# Nanobody design against ribosomal protein uL24

Target, bacterial large ribosomal subunit protein uL24: MKKIRKGDKVKVIAGNDRGREGDVMRVYPNIERIIVKGVGIITRHQRPTQRQREGGIIEREGTIPLSNVLLICPECDRPTRVGFTVLETGEKLRLCKQCGQSFD

Starting nanobody: QVKLQESGGGLVQPGESLTLSCAVSVRDFSMWPMGWYRQAPGKQREMVASIKIAGKATYLDSVKGRFTVSRDNTKNTVKLQMNSLKPEDTAIYYCNADRIYYPRRENYWGQGTQVTVSS

Modelled complex:
């Protein structure tokens, strides 16, 4: 089970983007990195090609380490470490360690 | 042990306003997500508004800008301000307390209050 998933809201707690918040666009679990909307912006020089003669500078979200973010709990709206719990029905859910509530 | 009691329903004309109130008897009310649902005859119950423990509200698209949910954690109440009422808003309105707290999901409903908007 993953602590951080696509669509989660996160707060950046380390690195160049510390203090920023955003929605997770993609998770790369094998390398422990994520893409967060509006965070970790990188620039690329797009070279001219035969079909597109004008090159340029593009900006998009790069990856940042998973260790640099905390989940923002959807119930209490606070940055939190994430645990797991199993309900008596057998359903497995993520647990907010700040407010004690479970979520999707 | 958990009791939710709605009040404030009634018969109104289109364009008028009503305020629904829900008295909630739980310990630690401030730790409960709350919501308002409605059910018209022949239709399934639908979420109208929800309010999380941090105070963030979410609304059904058809009521956005007309309805406002609020909570008072000192009086253990949730209110739904309904402005610019339309005949389509006619339904029984239910207060709901729903949280997932180990070891189970806890989900409680009031008995409902009728809102009728005449045409």
């Amino acid at each position: 089970m993953k602590k951080i998933r696509k669509g989660d809201k996160v707060k950046v707690i380390a690195g160049n983007d510390r203090g920023r918040e955003g929605d997770v666009m993609r998770v790369y679990p094998n390398i422990e990195r994520i893409i967060v909307k509006g965070v970790g912006i990188i620039t690329r020089h797009q070279r001219p090609t035969q079909r597109q003669r004008e090159g340029g500078i593009i900006e998009r979200e790069g990856t940042i380490p998973l260790s640099n973010v905390l989940l923002i709990c959807p119930e209490c709206d606070r940055p939190t470490r994430v645990g797991f719990t199993v309900l008596e029905t057998g359903e497995k859910l993520r647990l907010c360690k700040q407010c004690g509530q479970s979520f999707d | 042990q958990v009791k939710l009691q709605e009040s404030g329903g009634g018969l109104v004309q289109p364009g008028e306003s009503l305020t629904l109130s829900c008295a909630v008897s739980v310990r630690d009310f401030s730790m409960w997500p709350m919501g308002w649902y409605r059910q018209a005859p022949g239709k399934q119950r639908e979420m109208v508004a929800s309010i999380k423990i941090a105070g963030k509200a979410t609304y059904l698209d058809s009521v956005k800008g007309r309805f406002t949910v609020s909570r008072d954690n000192t009086k253990n109440t949730v209110k739904l301000q309904m402005n610019s009422l339309k005949p389509e808003d006619t339904a029984i309105y239910y207060c709901n307390a729903d949280r997932i707290y180990y070891p189970r999901r806890e989900n409680y409903w009031g008995q409902g209050t009728q809102v009728t908007v005449s045409s």

Numbering ran sequentially along each chain, without an antibody scheme. All structures and binding effects came from computational prediction, not laboratory measurement.

The binder's CDR2 initially lay against target loop residues Pro74, Glu75, Cys76 and Cys99, with CDR1 also reaching Cys99 and Gln101. CDR3 covered target strand residues Leu87, Leu93 and Gly100 to Ser102, along with Glu88. Each round modified the parent sequence, the best design up to that point.

## Round 1

The replacement was methionine 31 to leucine, in CDR1. The methionine had packed against target Cys99 and made a backbone hydrogen bond to target Gln101. Honestly, the mutant looked like a step backward in predicted binding. No reliable pose emerged to explain why.

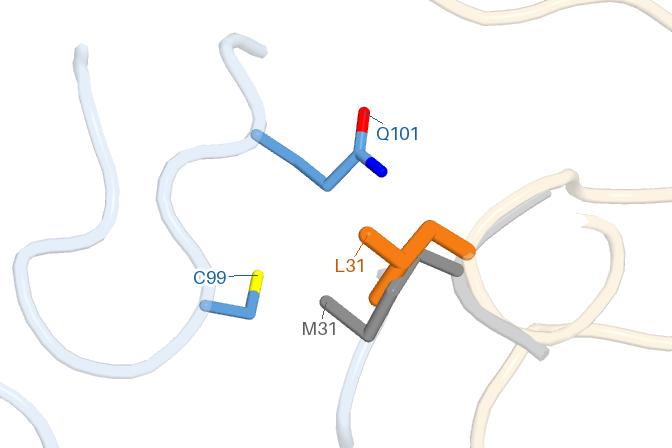
Methionine 31 to leucine near target Cys99 and Gln101, with the old side chain gray, the new one orange and target residues blue. Throughout, dashed lines are the polar contacts of just the one model drawn; the text goes by what most predictions agree on, which may be fewer bonds.

## Round 2

Isoleucine 53 to tyrosine (CDR2) came with arginine 99 to phenylalanine (CDR3). The isoleucine had nestled against target Glu75, Cys76 and Cys99, while the arginine only grazed target Gln101. In silico, the pair lowered affinity. The pose was uncertain; tyrosine may have crowded the cysteines, but neither replacement was isolated.

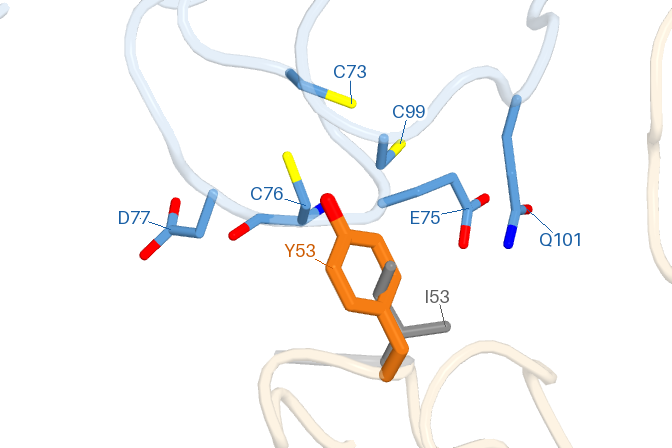
Isoleucine 53 to tyrosine, overlaid on the earlier pose, near target Glu75, Cys76 and Cys99.

## Round 3

Lysine 52 to methionine (CDR2) accompanied arginine 99 to leucine. The lysine had touched target Pro74 and Glu75, hydrogen-bonding to the former's backbone and forming a salt bridge with the latter. The arginine had brushed target Gln101. Predicted binding deteriorated versus the parent sequence, with no dependable pose. Losing positive charge beside an acidic loop plausibly contributed.

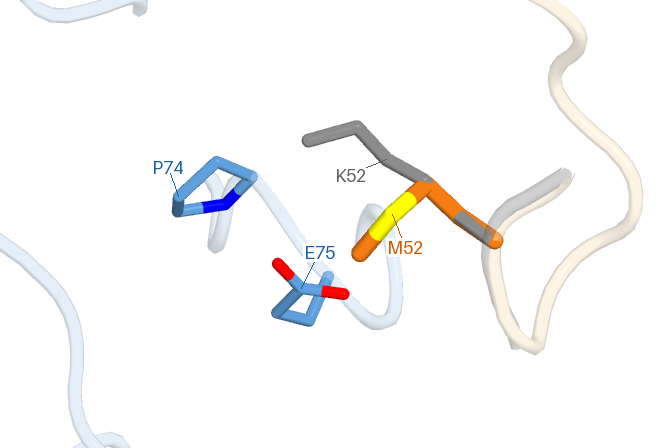
Lysine 52 to methionine, overlaid on the earlier pose, near target Pro74 and Glu75.

## Round 4

Alanine 54 to serine (CDR2) was paired with tyrosine 101 to phenylalanine (CDR3). The alanine had contacted target Cys76, and the tyrosine target Gly100 and Gln101. On the matter of these replacements, predicted binding improved, and both were carried forward.

Binder Ser54 hydrogen-bonded to target Asp77, and Phe101 kept the ring's contacts. Binder Lys52 gained a salt bridge to target Asp77 while losing its packing on Pro74. Engaging this carboxylate may have helped, though the replacements were not tested separately.

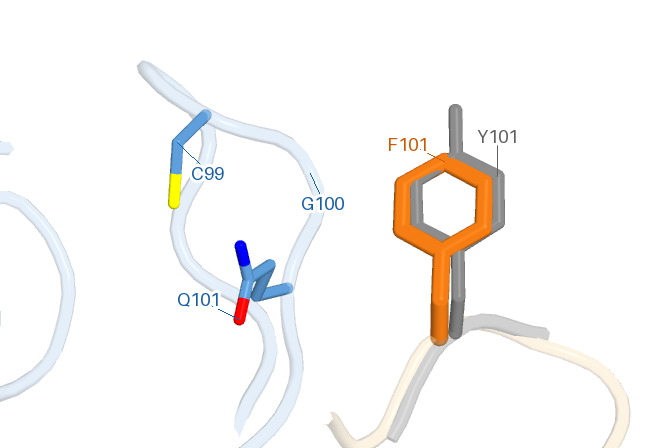
Tyrosine 101 to phenylalanine beside target Cys99, Gly100 and Gln101.

## Round 5

The replacements were arginine 104 to serine and arginine 105 to serine, in CDR3. The first arginine had formed a salt bridge with target Glu88; the second had skimmed target Leu87. With both serines installed, the nanobody was predicted to be a far inferior binder. No convincing pose remained, perhaps because short, neutral side chains could not complement this acidic stretch.

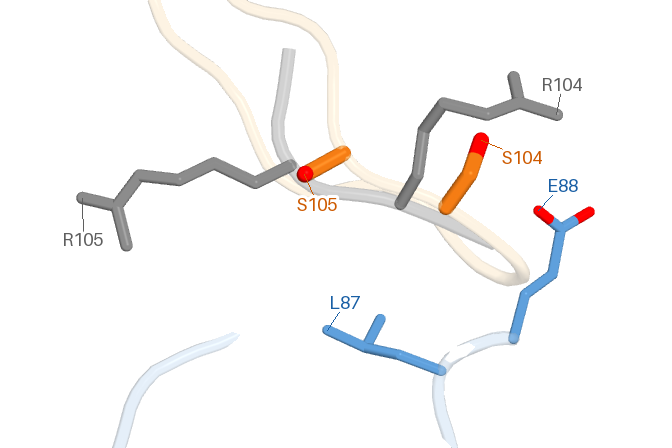
Arginine 104 to serine and arginine 105 to serine near target Leu87 and Glu88.

## Round 6

Methionine 31 to leucine was tried on the updated parent sequence, where methionine still contacted target Cys99 and Gln101. Honestly, the prediction looked like a wash, and the replacement was not kept. Leucine preserved the backbone hydrogen bond to target Gln101 but lost the Cys99 packing. The contrast with round 1 suggested that its effect depended on context.

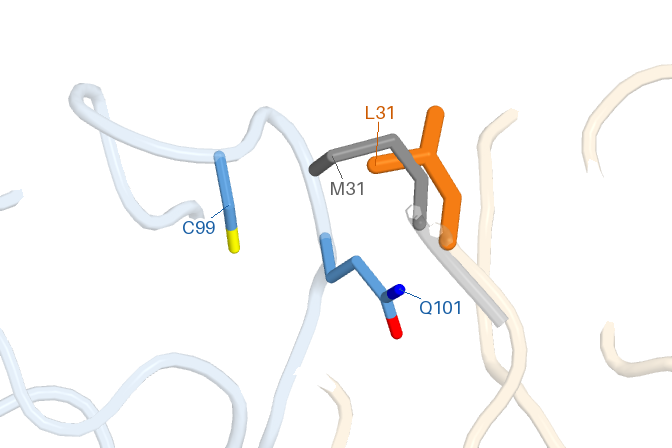
Methionine 31 to leucine beside target Cys99 and Gln101.

## Round 7

The replacement was proline 103 to asparagine, in CDR3, where proline had shared a backbone hydrogen bond with target Glu88. In silico, it raised affinity and joined the parent sequence.

The asparagine only brushed target Thr85 to Glu88, but binder Tyr102 gained packing on target Leu95 and a backbone hydrogen bond with Gly100. Binder Ser54 also reached target Cys76. Removing proline's constraint probably let CDR3 settle differently, outweighing the loss of binder Arg104's salt bridge and Phe101's contact with target Gln101.

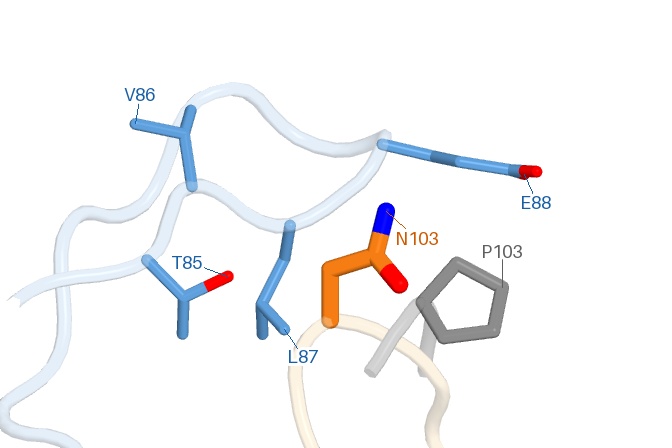
Proline 103 to asparagine near target Thr85, Val86, Leu87 and Glu88.

## Round 8

Lysine 52 to asparagine came with asparagine 103 to tyrosine. The lysine had bonded to target Pro74 and Asp77; the asparagine had lightly touched target Thr85 to Glu88. Modelled binding deteriorated sharply versus the parent sequence.

Binder Asn52 kept the hydrogen bond to target Pro74 but lost the salt bridge, while Tyr103 remained peripheral. New backbone bonds from CDR2 to target Glu75 did not compensate. Lost charge was a plausible cause, though the tyrosine may have shared responsibility.

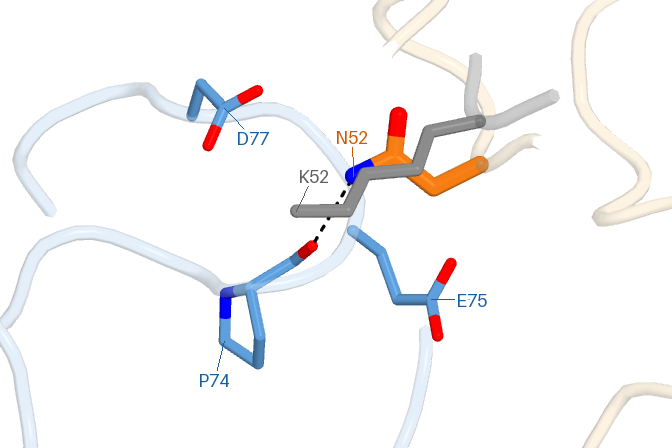
Lysine 52 to asparagine near target Pro74, Glu75 and Asp77.

## Round 9

Methionine 31 to leucine was combined with aspartate 98 to asparagine (CDR3). The methionine had contacted target Cys99 and Gln101; the aspartate had no consistent target contact. On the matter of this pair, computed binding improved, and both were kept.

Binder Leu31 retained only the backbone bond, and Asn98 stayed clear of the target. Binder Arg105, however, now packed against target Leu87 and formed a salt bridge with Glu91. Leucine alone had never helped, hinting at an indirect effect of neutralizing position 98, but that replacement was never isolated.

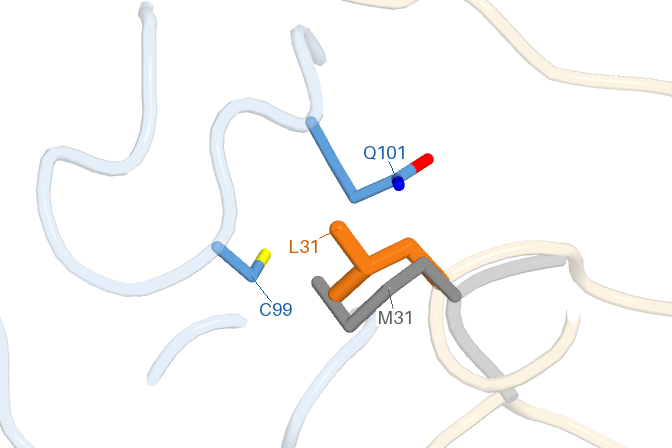
Methionine 31 to leucine next to target Cys99 and Gln101.

## Round 10

Leucine 31 to proline accompanied tyrosine 102 to arginine (CDR3). The leucine's backbone had bonded to target Gln101. The tyrosine had packed against target Leu95 and Gly100, with backbone bonds to Gly100 and Ser102. With these installed, the design was a predicted inferior binder.

Proline, which has no amide hydrogen, lost the bond to target Gln101. Arginine kept its backbone bonds but not the ring's packing, and CDR2 shed contacts too. Either replacement could have been responsible.

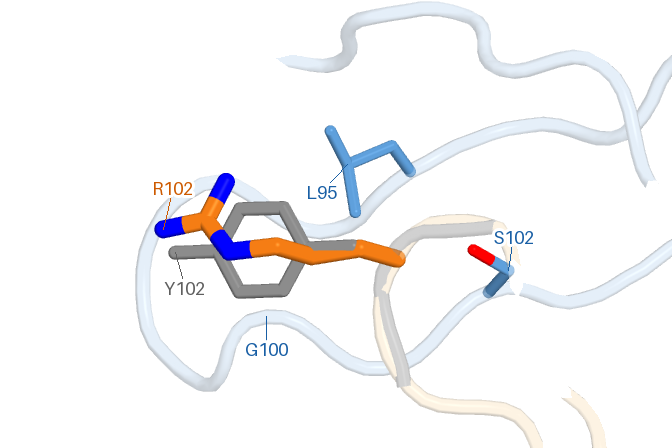
Tyrosine 102 to arginine near target Leu95, Gly100 and Ser102.

## Round 11

The replacement was serine 54 to methionine. The serine had touched target Cys76 and hydrogen-bonded to Asp77. Honestly, the modelled mutant looked like a step backward.

Methionine reached target Cys76 and Arg78 but lost the hydrogen bond. Binder Lys52's salt bridge and Leu31's backbone bond also disappeared, suggesting that a long, nonpolar side chain disturbed the fit around target Asp77.

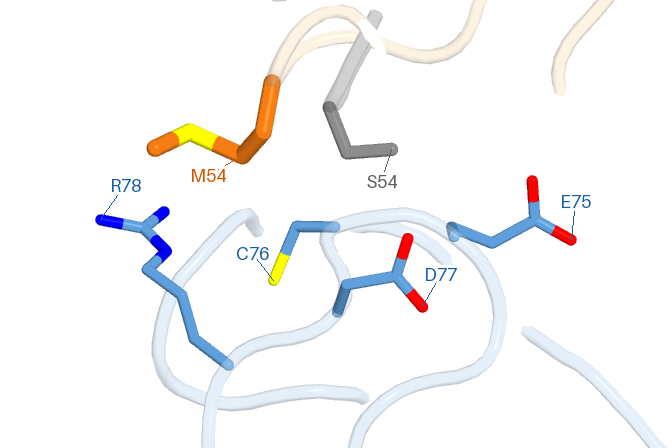
Serine 54 to methionine near target Cys76, Asp77 and Arg78.

## Round 12

Phenylalanine 101 to isoleucine removed a ring that had rested on target Gly100. In silico, it lowered affinity greatly.

Isoleucine touched target Gly100 and Gln101, but binder Leu31, Ile53 and Ser54 each lost a contact. A flat ring probably lay better over the backbone that glycine leaves exposed than a branched side chain did.

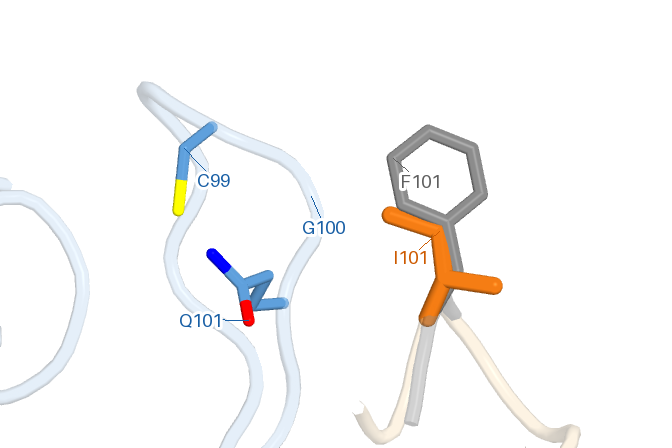
Phenylalanine 101 to isoleucine beside target Cys99, Gly100 and Gln101.

## Round 13

Phenylalanine 101 to glycine was paired with arginine 105 to glutamate. The ring had covered target Gly100, and the arginine had engaged target Leu87 and Glu91. Predicted binding deteriorated steeply versus the parent sequence.

Glycine exchanged the packing for a backbone bond to target Ser102. Glutamate made no lasting contact, possibly repelled by target Glu91. Binder Lys52 and Ser54 also lost their bonds to target Asp77. The two effects could not be separated.

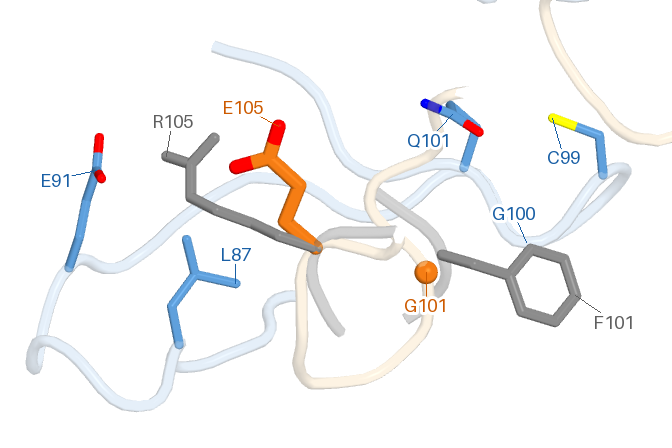
Phenylalanine 101 to glycine and arginine 105 to glutamate near target Leu87, Glu91 and Gly100.

## Round 14

Phenylalanine 101 to leucine came with asparagine 103 to tyrosine. The ring had contacted target Gly100; the asparagine had grazed target Thr85 to Leu87. On the matter of this pair, predicted binding suffered heavily.

Leucine still touched target Gly100 and tyrosine stayed marginal, but binder Arg105 lost target Leu87 and Glu91. Either replacement may have displaced CDR3.

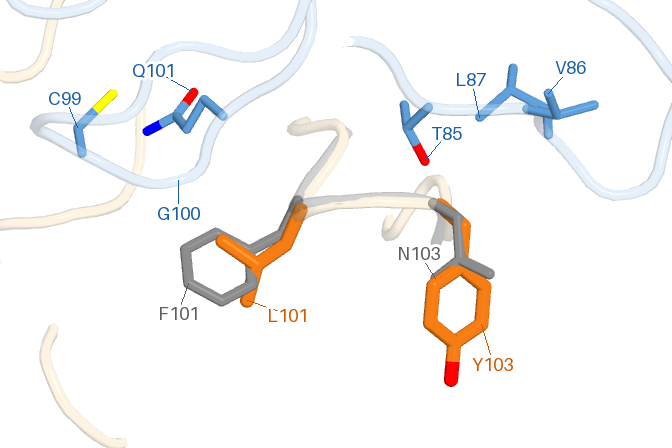
Phenylalanine 101 to leucine and asparagine 103 to tyrosine near target Thr85, Val86, Leu87 and Gly100.

## Round 15

The replacement was arginine 99 to glycine, at a position making only slight contact with target Gln101. With glycine installed, the nanobody was a far inferior binder in the model.

That slight contact persisted, and other binder residues reached target Gln101. However, binder Phe101 left target Gly100, and Lys52 and Ser54 lost their bonds to target Asp77. The arginine may have supported the loop arrangement, which its own contacts would not reveal.

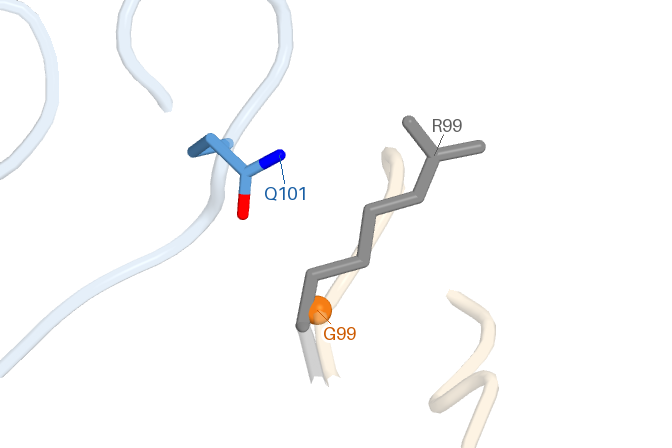
Arginine 99 to glycine near target Gln101.

## Round 16

Serine 54 to glutamine accompanied arginine 99 to glutamine. The serine had engaged target Cys76 and Asp77, and the arginine had brushed target Gln101. Honestly, the mutant looked like a large step backward in predicted binding.

Binder Gln99 gained a hydrogen bond to target Gln101, but Gln54 touched only target Cys76. Binder Lys52 lost its salt bridge, and Arg105 its packing on target Leu87. Both positions had also fared poorly when changed alone, so both may have contributed.

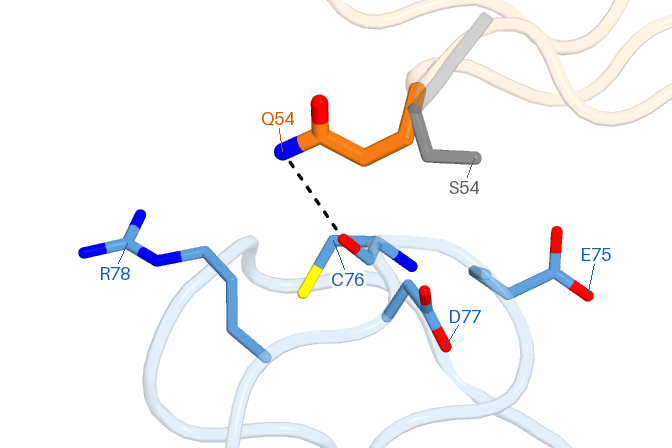
Serine 54 to glutamine near target Cys76, Asp77 and Arg78.

## The best design and what the target favored

The best design came from round 9: QVKLQESGGGLVQPGESLTLSCAVSVRDFSLWPMGWYRQAPGKQREMVASIKISGKATYLDSVKGRFTVSRDNTKNTVKLQMNSLKPEDTAIYYCNANRIFYNRRENYWGQGTQVTVSS

It carried Leu31, Ser54, Asn98, Phe101 and Asn103, had a confidently modelled interface, and was predicted to bind far better than the starting nanobody.

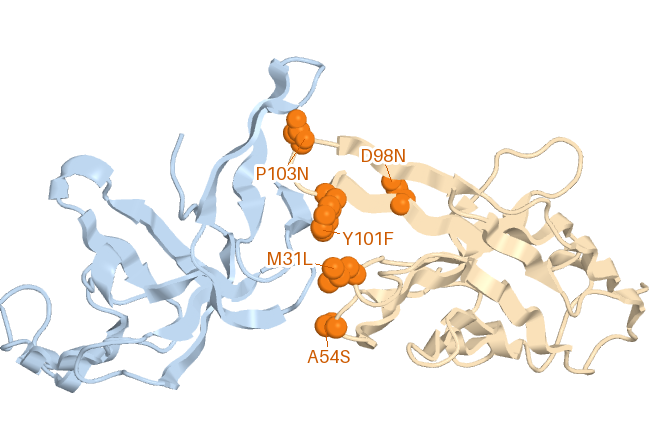
The final complex, with the target pale blue, the binder pale orange and side chains differing from the start as orange spheres.

In CDR2, the predictions favored positive charge and a small hydrogen-bond donor around target Asp77, supplied by binder Lys52, Lys56 and Ser54. Binder Ile53 provided compact hydrophobic packing against target Cys76 and Cys99. In CDR1, position 31 bonded through its backbone to target Gln101.

In CDR3, they favored hydrophobic Ile100 against target Leu93, aromatic Phe101 over target Gly100, and Tyr102 against target Leu95, with backbone bonds to target Gly100 and Ser102. Binder Arg105 supplied reach and charge for target Leu87 and Glu91. Asparagine was preferred to proline at binder position 103, and Arg99 was best retained despite its minimal contact.

The predictions argued against long side chains at binder position 54 and nonaromatic ones at 101. On weaker evidence from paired replacements, they also disfavored removing positive charge at 52 or 105, proline at 31, arginine at 102, and tyrosine at 53 or 103.